Nanobody design against a Carnobacterium ASCH domain-containing protein

A glutamate at the end of a helix is the most distinctive residue of this site on an ASCH domain-containing protein from Carnobacterium. The binder, a nanobody (VHH), meets it largely through backbone hydrogen bonds. All structures and binding outcomes here are computed predictions, not laboratory measurements.

Target sequence: MINESAKELWENFNLQIPNLPSHYELLSFGDNESTANEAAALVLEGLKTARTTLLSEYEDNDRPVPQKGDYSIILDGNQQAIGVVQTLKVSIMPFDEVTDEIAYEEGEGDRTLTNWRKVYQPYFQHQCENKNQLFSTTMEIVCEQFELVYAA

Starting binder: QVQLVESGGGLVQPGGSLRLSCAASGFSFGGGLRPSLGWFRQAPGQGLEAVAAIGGYVGTTYYADSVKGRFTISRDNSKNTLYLQMNSLRAEDTAVYYCAAARALRRIIDGEPDYWGQGTLVTVSS

A model of the two together, with the target as the first chain:
């Protein structure tokens, strides 16, 4: 199914920036409407400028890891496109090596590394369990840093 | 071209009130992004201090501890104007106040806005 909100947002963005690539990813945060809306608001205000994903999520779905310059459309909890972000930097590191800078940029809670681990370790463990895999703190995380470049 | 023009500064007695305004124009950070806006101040012989900030989309606000409960930041997007209502003013609030704009609220909170106004002097003295 085509997301009409995202299609319209991309077309409007494309009118402003010549030579945009023909493709973009759709990006939703969290597992429910409330967390998706909270994360989307953080992105819109520029309080959330990073996200972390298990490397296996890209590998298991045969999707390329994001690269600098890639565009993603951020969806809210109602699948409505709210903005476009552009990837600035991508780093891959073990979970236990994620930095306080990345945690601060992820933007959740008090933005400390301690809070990031409290939130993301169970989240990643659940993802691994859904695949009959054991989570390990040495599993690699894709740390994507981005900035908002367009908003509805 | 982003332009930030402050007004409303002046001399006021301790315990008094003053309202600063900042006319913001030239609004593009690329892609038509609505700026986050904020107020900084610099007292004589001191560094810059972030006083208050407000986001462009959700309207999230931040205040320095020294002004919480006394100052209120607001914005009127229809007039592209930022306000700072300053109540219960004290001598230590004497400073040049700067309007600032950034692509993201966090940049203002971290003291790294993208654009600055020229400043308006507020003097709190008997």
């Amino acid at each position: 199914m085509i997301n009409e909100s995202a299609k319209e947002l991309w077309e409007n963005f494309n009118l402003q920036i010549p030579n945009l690539p023909s493709h973009y990813e759709l990006l939703s945060f969290g597992d429910n409407e409330s967390t998706a809306n909270e994360a989307a608001a953080l992105v819109l205000e520029g309080l959330k400028t990073a996200r972390t994903t298990l490397l296996s999520e890209y590998e298991d779905n045969d999707r390329p890891v994001p690269q600098k310059g890639d565009y993603s459309i951020i969806l809210d909890g109602n699948q409505q496109a709210i903005g476009v972000v552009q990837t600035l930097k991508v780093s891959i590191m073990p979970f236990d090596e994620v930095t306080d800078e990345i945690a601060y940029e992820e933007g959740e809670g008090d933005r400390t590394l301690t809070n990031w681990r409290k939130v993301y370790q169970p989240y990643f463990q659940h993802q691994c369990e859904n695949k009959n895999q054991l989570f390990s703190t040495t599993m690699e995380i894709v740390c994507e840093q981005f900035e908002l470049v367009y908003a509805a | 071209q982003v332009q930030l023009v402050e007004s409303g500064g002046g001399l006021v007695q301790p315990g008094g009130s003053l309202r600063l305004s900042c006319a913001a124009s030239g609004f593009s950070f690329g892609g038509g992004l609505r700026p986050s806006l904020g107020w900084f101040r610099q007292a004589p012989g001191q560094g810059l201090e972030a006083v208050a900030a407000i986001g462009g989309y959700v309207g999230t606000t931040y205040y320095a501890d020294s002004v919480k409960g006394r100052f209120t930041i607001s914005r009127d997007n229809s007039k592209n104007t930022l306000y700072l209502q300053m109540n219960s003013l004290r001598a230590e609030d004497t400073a040049v106040y700067y309007c600032a704009a950034a692509r993201a609220l966090r940049r203002i909170i971290d003291g790294e806005p993208d654009y600055w106004g020229q400043g308006t002097l507020v003097t709190v003295s008997s």

Numbering runs sequentially along each chain and follows no antibody scheme. The glutamate is target E45, which hydrogen-bonds to the backbone of binder G56 through T60 in CDR2 and L105 in CDR3. CDR3 also covers the target's G46 to T49 loop and reaches its helical Y104 and E105. In CDR1, binder L33 lies against the target's L148 to Y150 strand, and the backbone of G31 bonds to target Q16. This design is the first running best.

Introduced into the binder in step 1, V58L and I109L give a predicted affinity that is severely compromised. In CDR2, V58 rests against target A41 and E45, and leucine keeps those contacts while adding L44. Position 109 in CDR3 only grazes target L47 either way. Elsewhere, binder R106 loses its hydrogen bond to the target L47 backbone, which hints at a shifted fit, though the contacts hardly explain so large a drop. Neither mutation is kept.

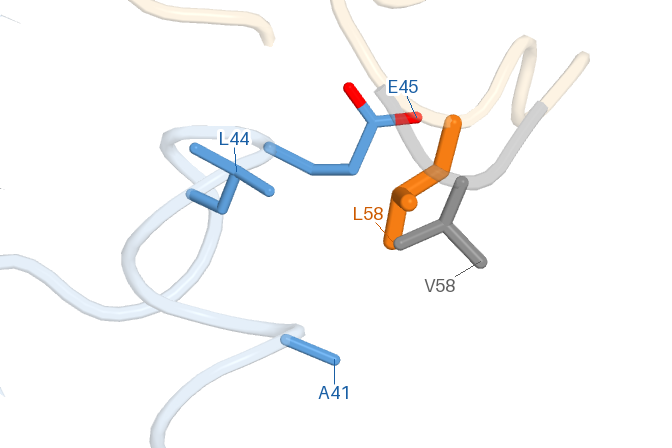
V58L beside target A41, L44 and E45, with the old side chain in gray, the new one in orange and target residues in blue. Each close-up shows one of several predicted models, with close polar atoms joined by dashes; the discussion ignores those that don't recur across predictions.

In step 2, predicted binding after S36E, Y62D and L105R is far worse than that of the running best. Binder L105 makes a backbone bond with target E45 and leans on L47, while S36 in CDR1 brushes E45 and Y62 in CDR2 has no stable contact. The variant cannot be placed reliably and is dropped. An acid near target E45 or a charge against L47 could each be unfavorable.

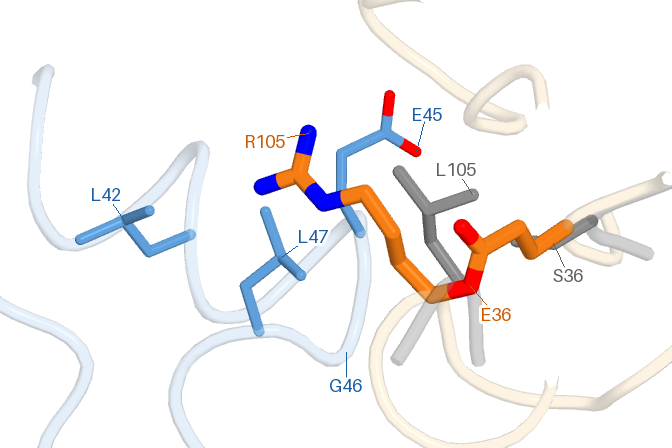
L105R and S36E, laid onto the earlier design's pose, with target L42, E45, G46 and L47.

Step 3 sets G32S and D110Y against the running best, and the prediction is far worse. G32 in CDR1 lightly touches target Q16, and D110 in CDR3 hydrogen-bonds to target Y104. No dependable bound structure emerges, so the loss of that bond or of glycine's flexibility is only a possible cause. Both mutations are discarded.

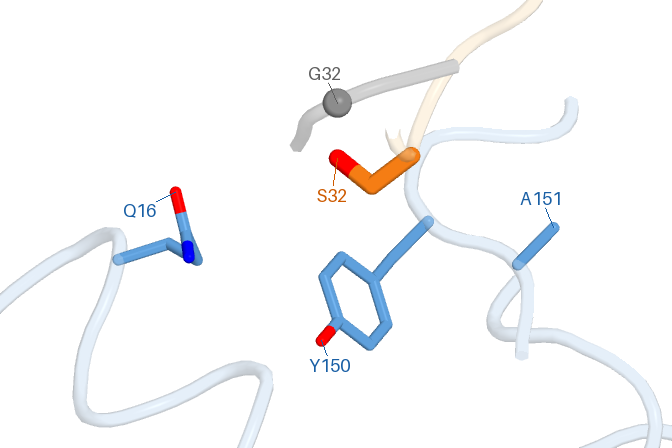
G32S with target Q16, Y150 and A151.

Modelled binding of the target after G55Y and R106T, in step 4, deteriorates sharply. Binder R106 hydrogen-bonds to target T49 and the L47 backbone while lying against T49, Y104 and E105. Threonine is probably too short to do the same, and tyrosine at 55 may crowd CDR2 where glycine just reaches target E45. The variant's position is too uncertain to tell, and it is set aside.

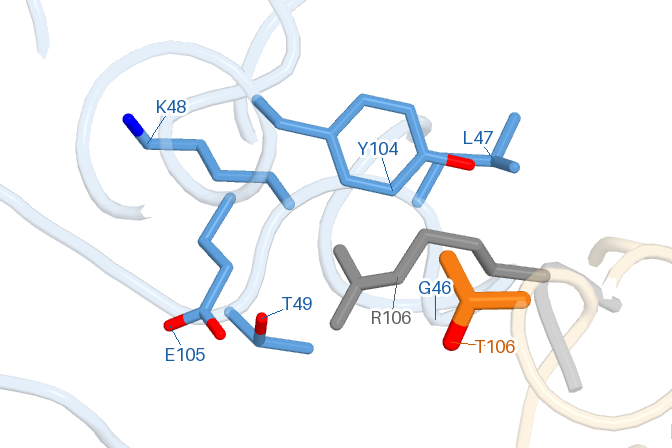
R106T, laid onto the earlier design's pose, with target L47, T49, Y104 and E105.

Introduced in step 5, Y57P, G59A and R106Y leave the expected affinity greatly reduced. Binder Y57 contacts target L44 and A151, and both it and G59 bond to E45 through their backbone. Proline has no amide hydrogen to donate, alanine restricts the turn, and tyrosine cannot reproduce arginine's bonding. Any of these might matter, but the new contacts are unresolved. The starting design stays.

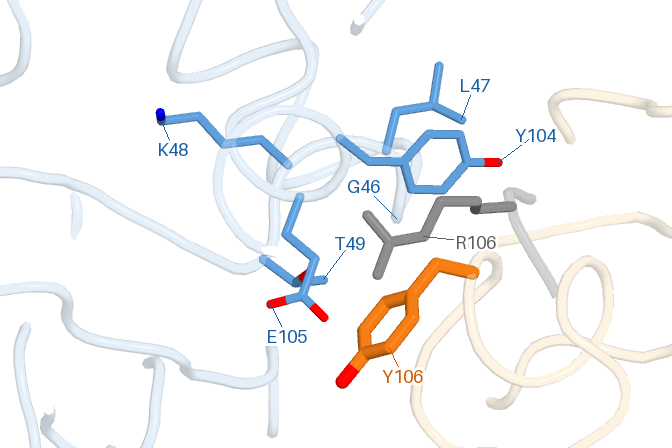
R106Y with the target's G46 to T49 loop, Y104 and E105.

After L33F, Y57T and V58K in step 6, computed binding is much weaker than that of the running best. These mutations alter both the CDR1 contact with the target strand and the CDR2 contacts with target A41, L44 and E45. Lysine might seem a partner for the glutamate, yet it replaces a compact nonpolar side chain seated on the helix. Without a trustworthy placement the effects cannot be separated, and none is retained.

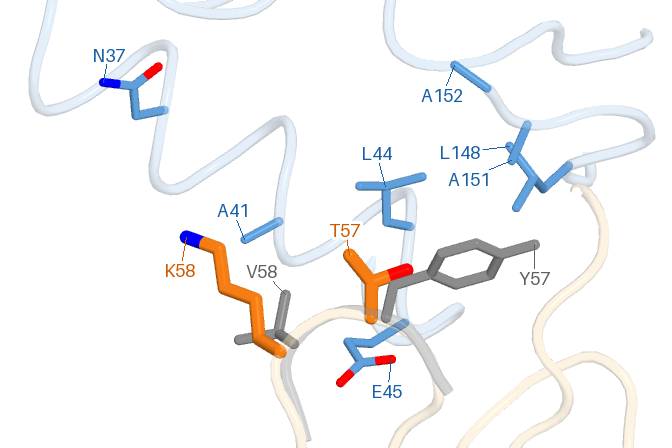
V58K and Y57T, laid onto the earlier design's pose, with target A41, L44, E45 and A151.

For Y57L and D110R in step 7, the predicted comparison with the running best comes out far worse. Leucine removes the ring beside target L44 and A151, and arginine reverses the charge of the binder residue that bonds to target Y104. Either could unsettle the interface, but the model gives no clear arrangement to inspect. Both are dropped.

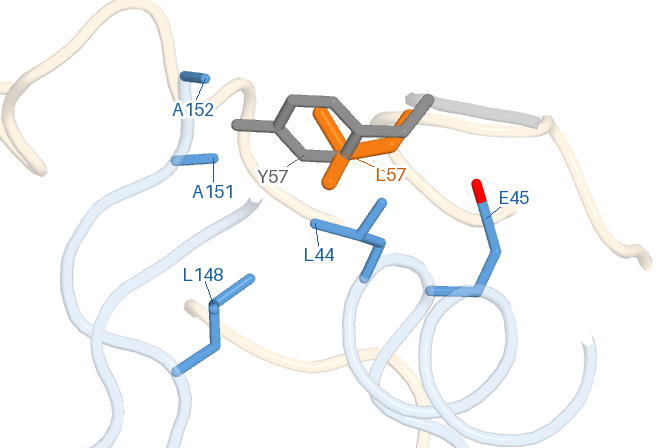
Y57L with target L44, E45, L148 and A151.

In step 8, predicted binding of the target after G31F and R106L remains comparable. Binder F31 trades the backbone bond to target Q16 for contact with F13 and I17. L106 gives up arginine's hydrogen bonds but settles against target L47 and Y104 and forms a backbone bond with G46, while binder T60 gains a hydrogen bond to E45. The new contacts appear to offset the lost ones, and the running best is unchanged.

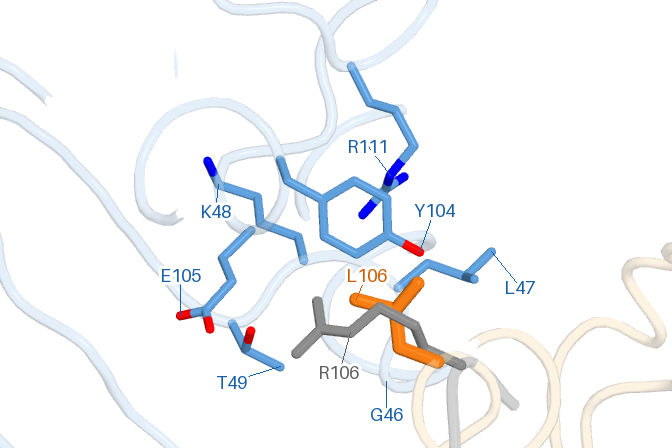
R106L with target G46, L47, T49 and Y104.

Introduced into the binder in step 9, Y57H and R106I give a predicted affinity that is improved. H57 keeps the contact with target L44 and the backbone bond to E45, though it no longer reaches A151. I106 replaces arginine's polar network with nonpolar contact on target L47 and Y104, suggesting that this patch can accept an aliphatic side chain. The credit cannot be divided, and both mutations enter the new running best.

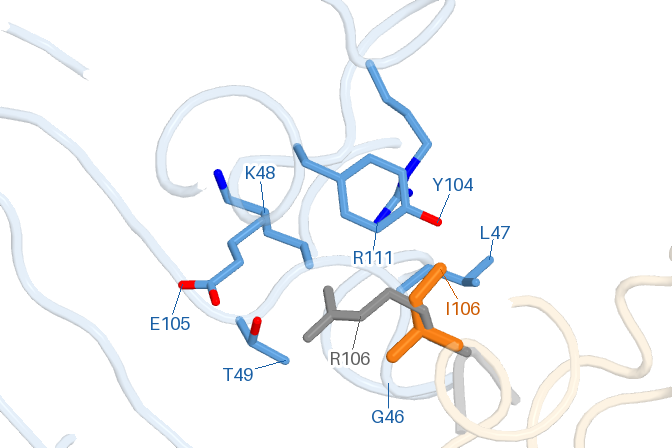
R106I with target L47, T49, Y104 and E105.

With F29Y, G31Y and I106R in step 10, expected binding is on par with that of the running best. Position 29 in CDR1 makes no lasting contact either way. Binder G31 by now has backbone bonds to target Q16 and A151, and tyrosine keeps the latter while lying against Q16, I17 and Y150. R106 recovers its bonds to target L47 and T49, but binder T60 loses contact with L47. The exchanges seem to cancel, and none is carried forward.

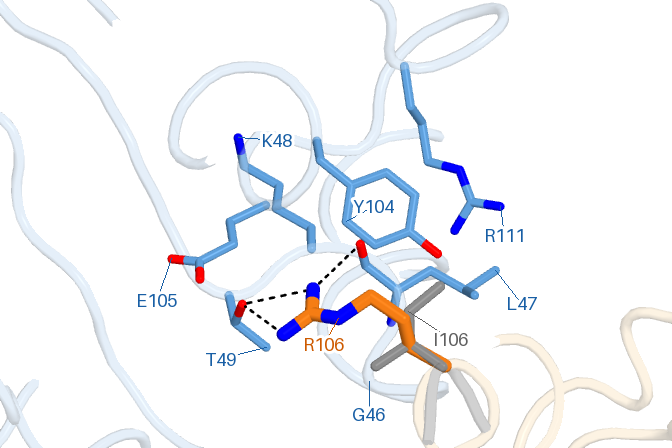
I106R with target L47, T49, Y104 and E105.

Step 11 compares G56N, R103L and I106K with the running best, and modelled binding is far worse. Binder G56 offers its backbone to target E45, R103 in CDR3 forms a salt bridge with target E147, and I106 covers L47 and Y104. Leucine cannot keep the salt bridge, and a side chain at 56 may distort the turn, although the variant finds no convincing position. It is rejected.

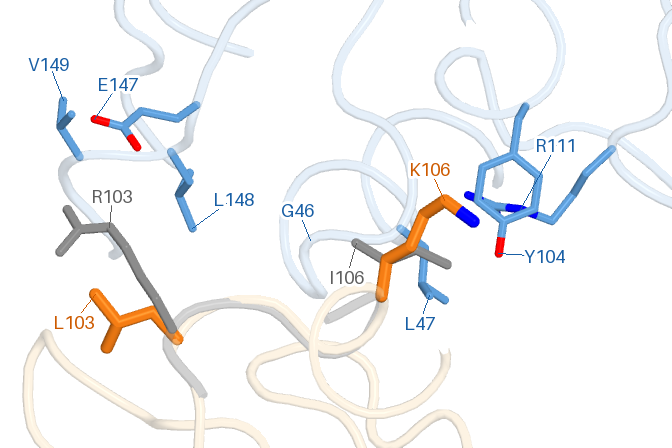
I106K and R103L, laid onto the earlier design's pose, with target L47, Y104 and E147.

Predicted binding of the target after A104N and I106R, in step 12, improves. In CDR3, N104 sits against target G46 as alanine does. R106 hydrogen-bonds to target T49 and contacts T49 and Y104. Binder L105 gains contact with target E45, while binder T60 stops resting on E45 and L47. Since arginine's return in step 10 brings no net gain, asparagine may help reseat CDR3, but no variant tests it alone. Both mutations pass into the running best.

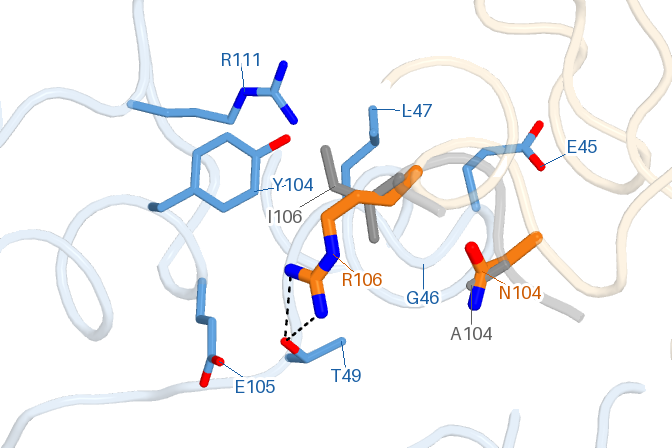
I106R and A104N with target E45, G46, T49 and Y104.

Introduced in step 13, G31F, R34L and R106L give a computed affinity that is badly compromised. Binder F31 touches target Q16 and Y150 but loses the backbone bond to A151, and L34 in CDR1 gives up a faint contact with target A152. L106 lies on target L47 and Y104 without the T49 bond, and contact with E45 shifts from binder L105 to T60. G31F and R106L are tolerated together in step 8, so R34L or the changed background may account for the difference. None is kept.

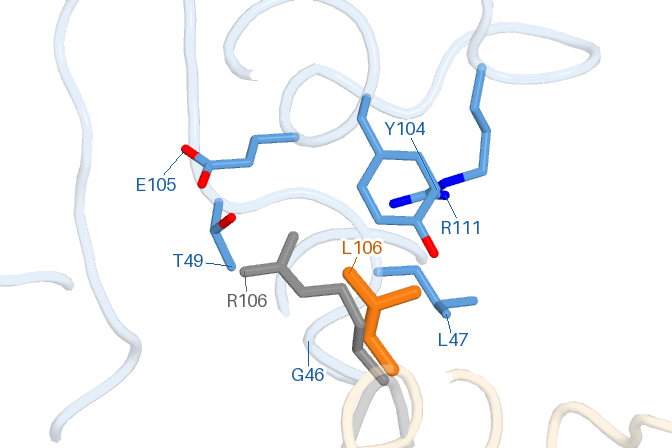
R106L with target L47, T49, Y104 and R111.

In step 14, predicted binding after L33F and R106Y is far poorer than that of the running best. The mutations enlarge the side chain on the target's L148 to Y150 strand and remove the arginine bonded to target T49. As in step 5, a variant carrying Y106 cannot be placed with confidence, which casts suspicion on that ring without isolating it. The running best stands.

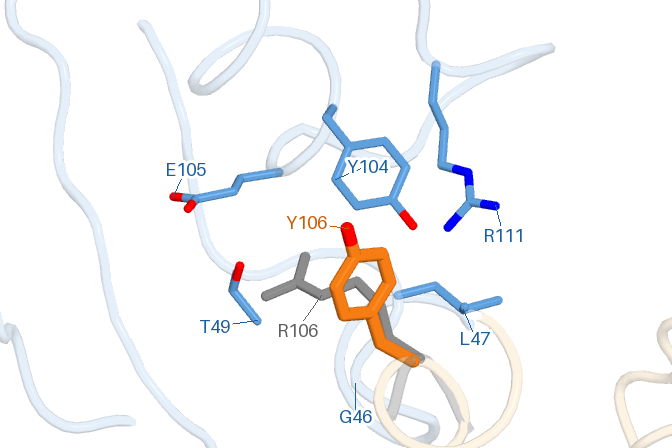
R106Y, laid onto the earlier design's pose, with target L47, T49 and Y104.

For F29Y, L33F and Y62E in step 15, the prediction against the running best is better. Binder Y29 still has no stable contact, and F33 covers target L148, V149 and Y150 as leucine does. E62 turns an unengaged CDR2 position into a salt bridge with target R111, and binder R106 regains its bond to the target L47 backbone. The charge pair is a plausible contributor, though not separately tested. Phenylalanine evidently can fit at 33, pointing to its companion mutations in steps 6 and 14. All three mutations are adopted.

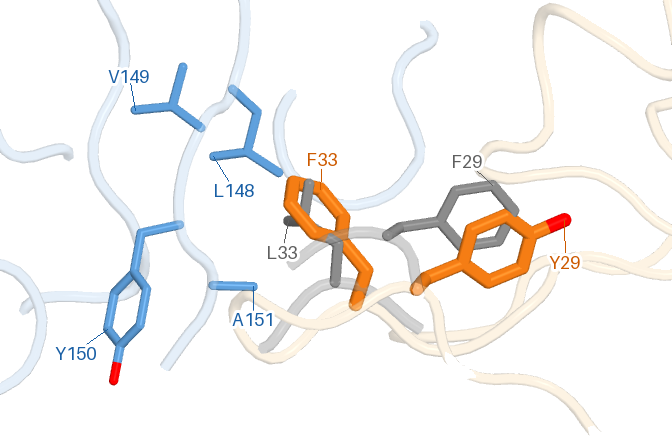
L33F and F29Y with target L148, V149, Y150 and A151.

Modelled binding of the target after G31I and G56E, in step 16, deteriorates greatly. Binder I31 gains contact with target F13, Q16, I17 and Y150 but forfeits the backbone bond to A151. E56 loses its backbone bond to target E45 and only skims that residue, perhaps because like charges repel. The added nonpolar contact apparently cannot make up for these losses, and both mutations are dropped.

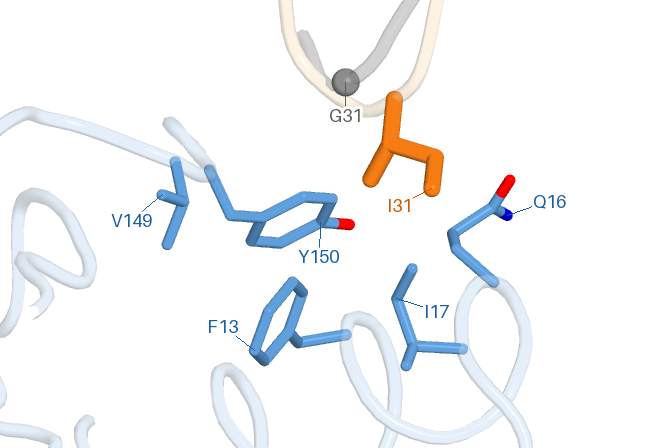
G31I with target F13, Q16, I17 and Y150.

The best design overall comes from step 15 and differs from the start by F29Y, L33F, Y57H, Y62E and A104N. It is predicted to bind far better than the starting binder, with a confidently modelled interface.

Final binder: QVQLVESGGGLVQPGGSLRLSCAASGFSYGGGFRPSLGWFRQAPGQGLEAVAAIGGHVGTTEYADSVKGRFTISRDNSKNTLYLQMNSLRAEDTAVYYCAAARNLRRIIDGEPDYWGQGTLVTVSS

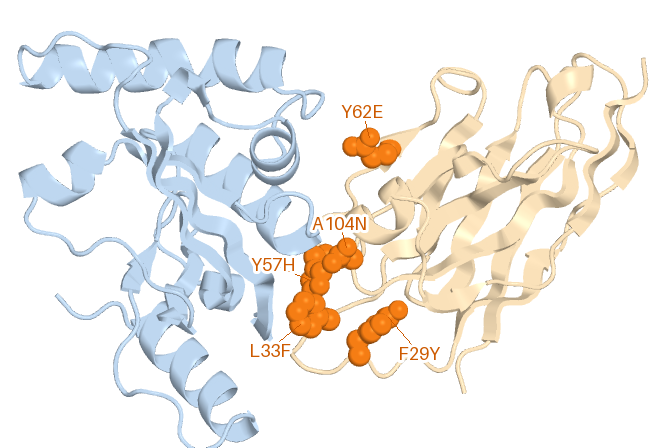
The whole final complex, with the target in pale blue, the binder in pale orange and the side chains that differ from the start as orange spheres.

The predictions favor a binder that holds target E45 with backbone, from positions 56 to 59 and L105. The favored CDR2 keeps glycine at 56 and 59, histidine at 57 against target L44, a compact valine at 58 against A41, and glutamate at 62 facing R111. In CDR3, it pairs with asparagine at 104 over target G46, leucine at 105 on L47, and aspartate at 110 bonded to Y104. Position 106 suits arginine, which combines hydrogen bonds to the target loop with contact on Y104, although isoleucine or leucine can serve in some backgrounds. In CDR1, leucine or phenylalanine at 33 covers the target strand, and glycine at 31 suffices for the backbone bond to target A151, with no bulkier variant there showing a predicted gain.

The predictions argue against side chains at binder position 56, proline at 57, larger residues at 58, tyrosine at 106, and replacing L105 or D110. Each of these changes appears only alongside other mutations, so each warning remains an inference.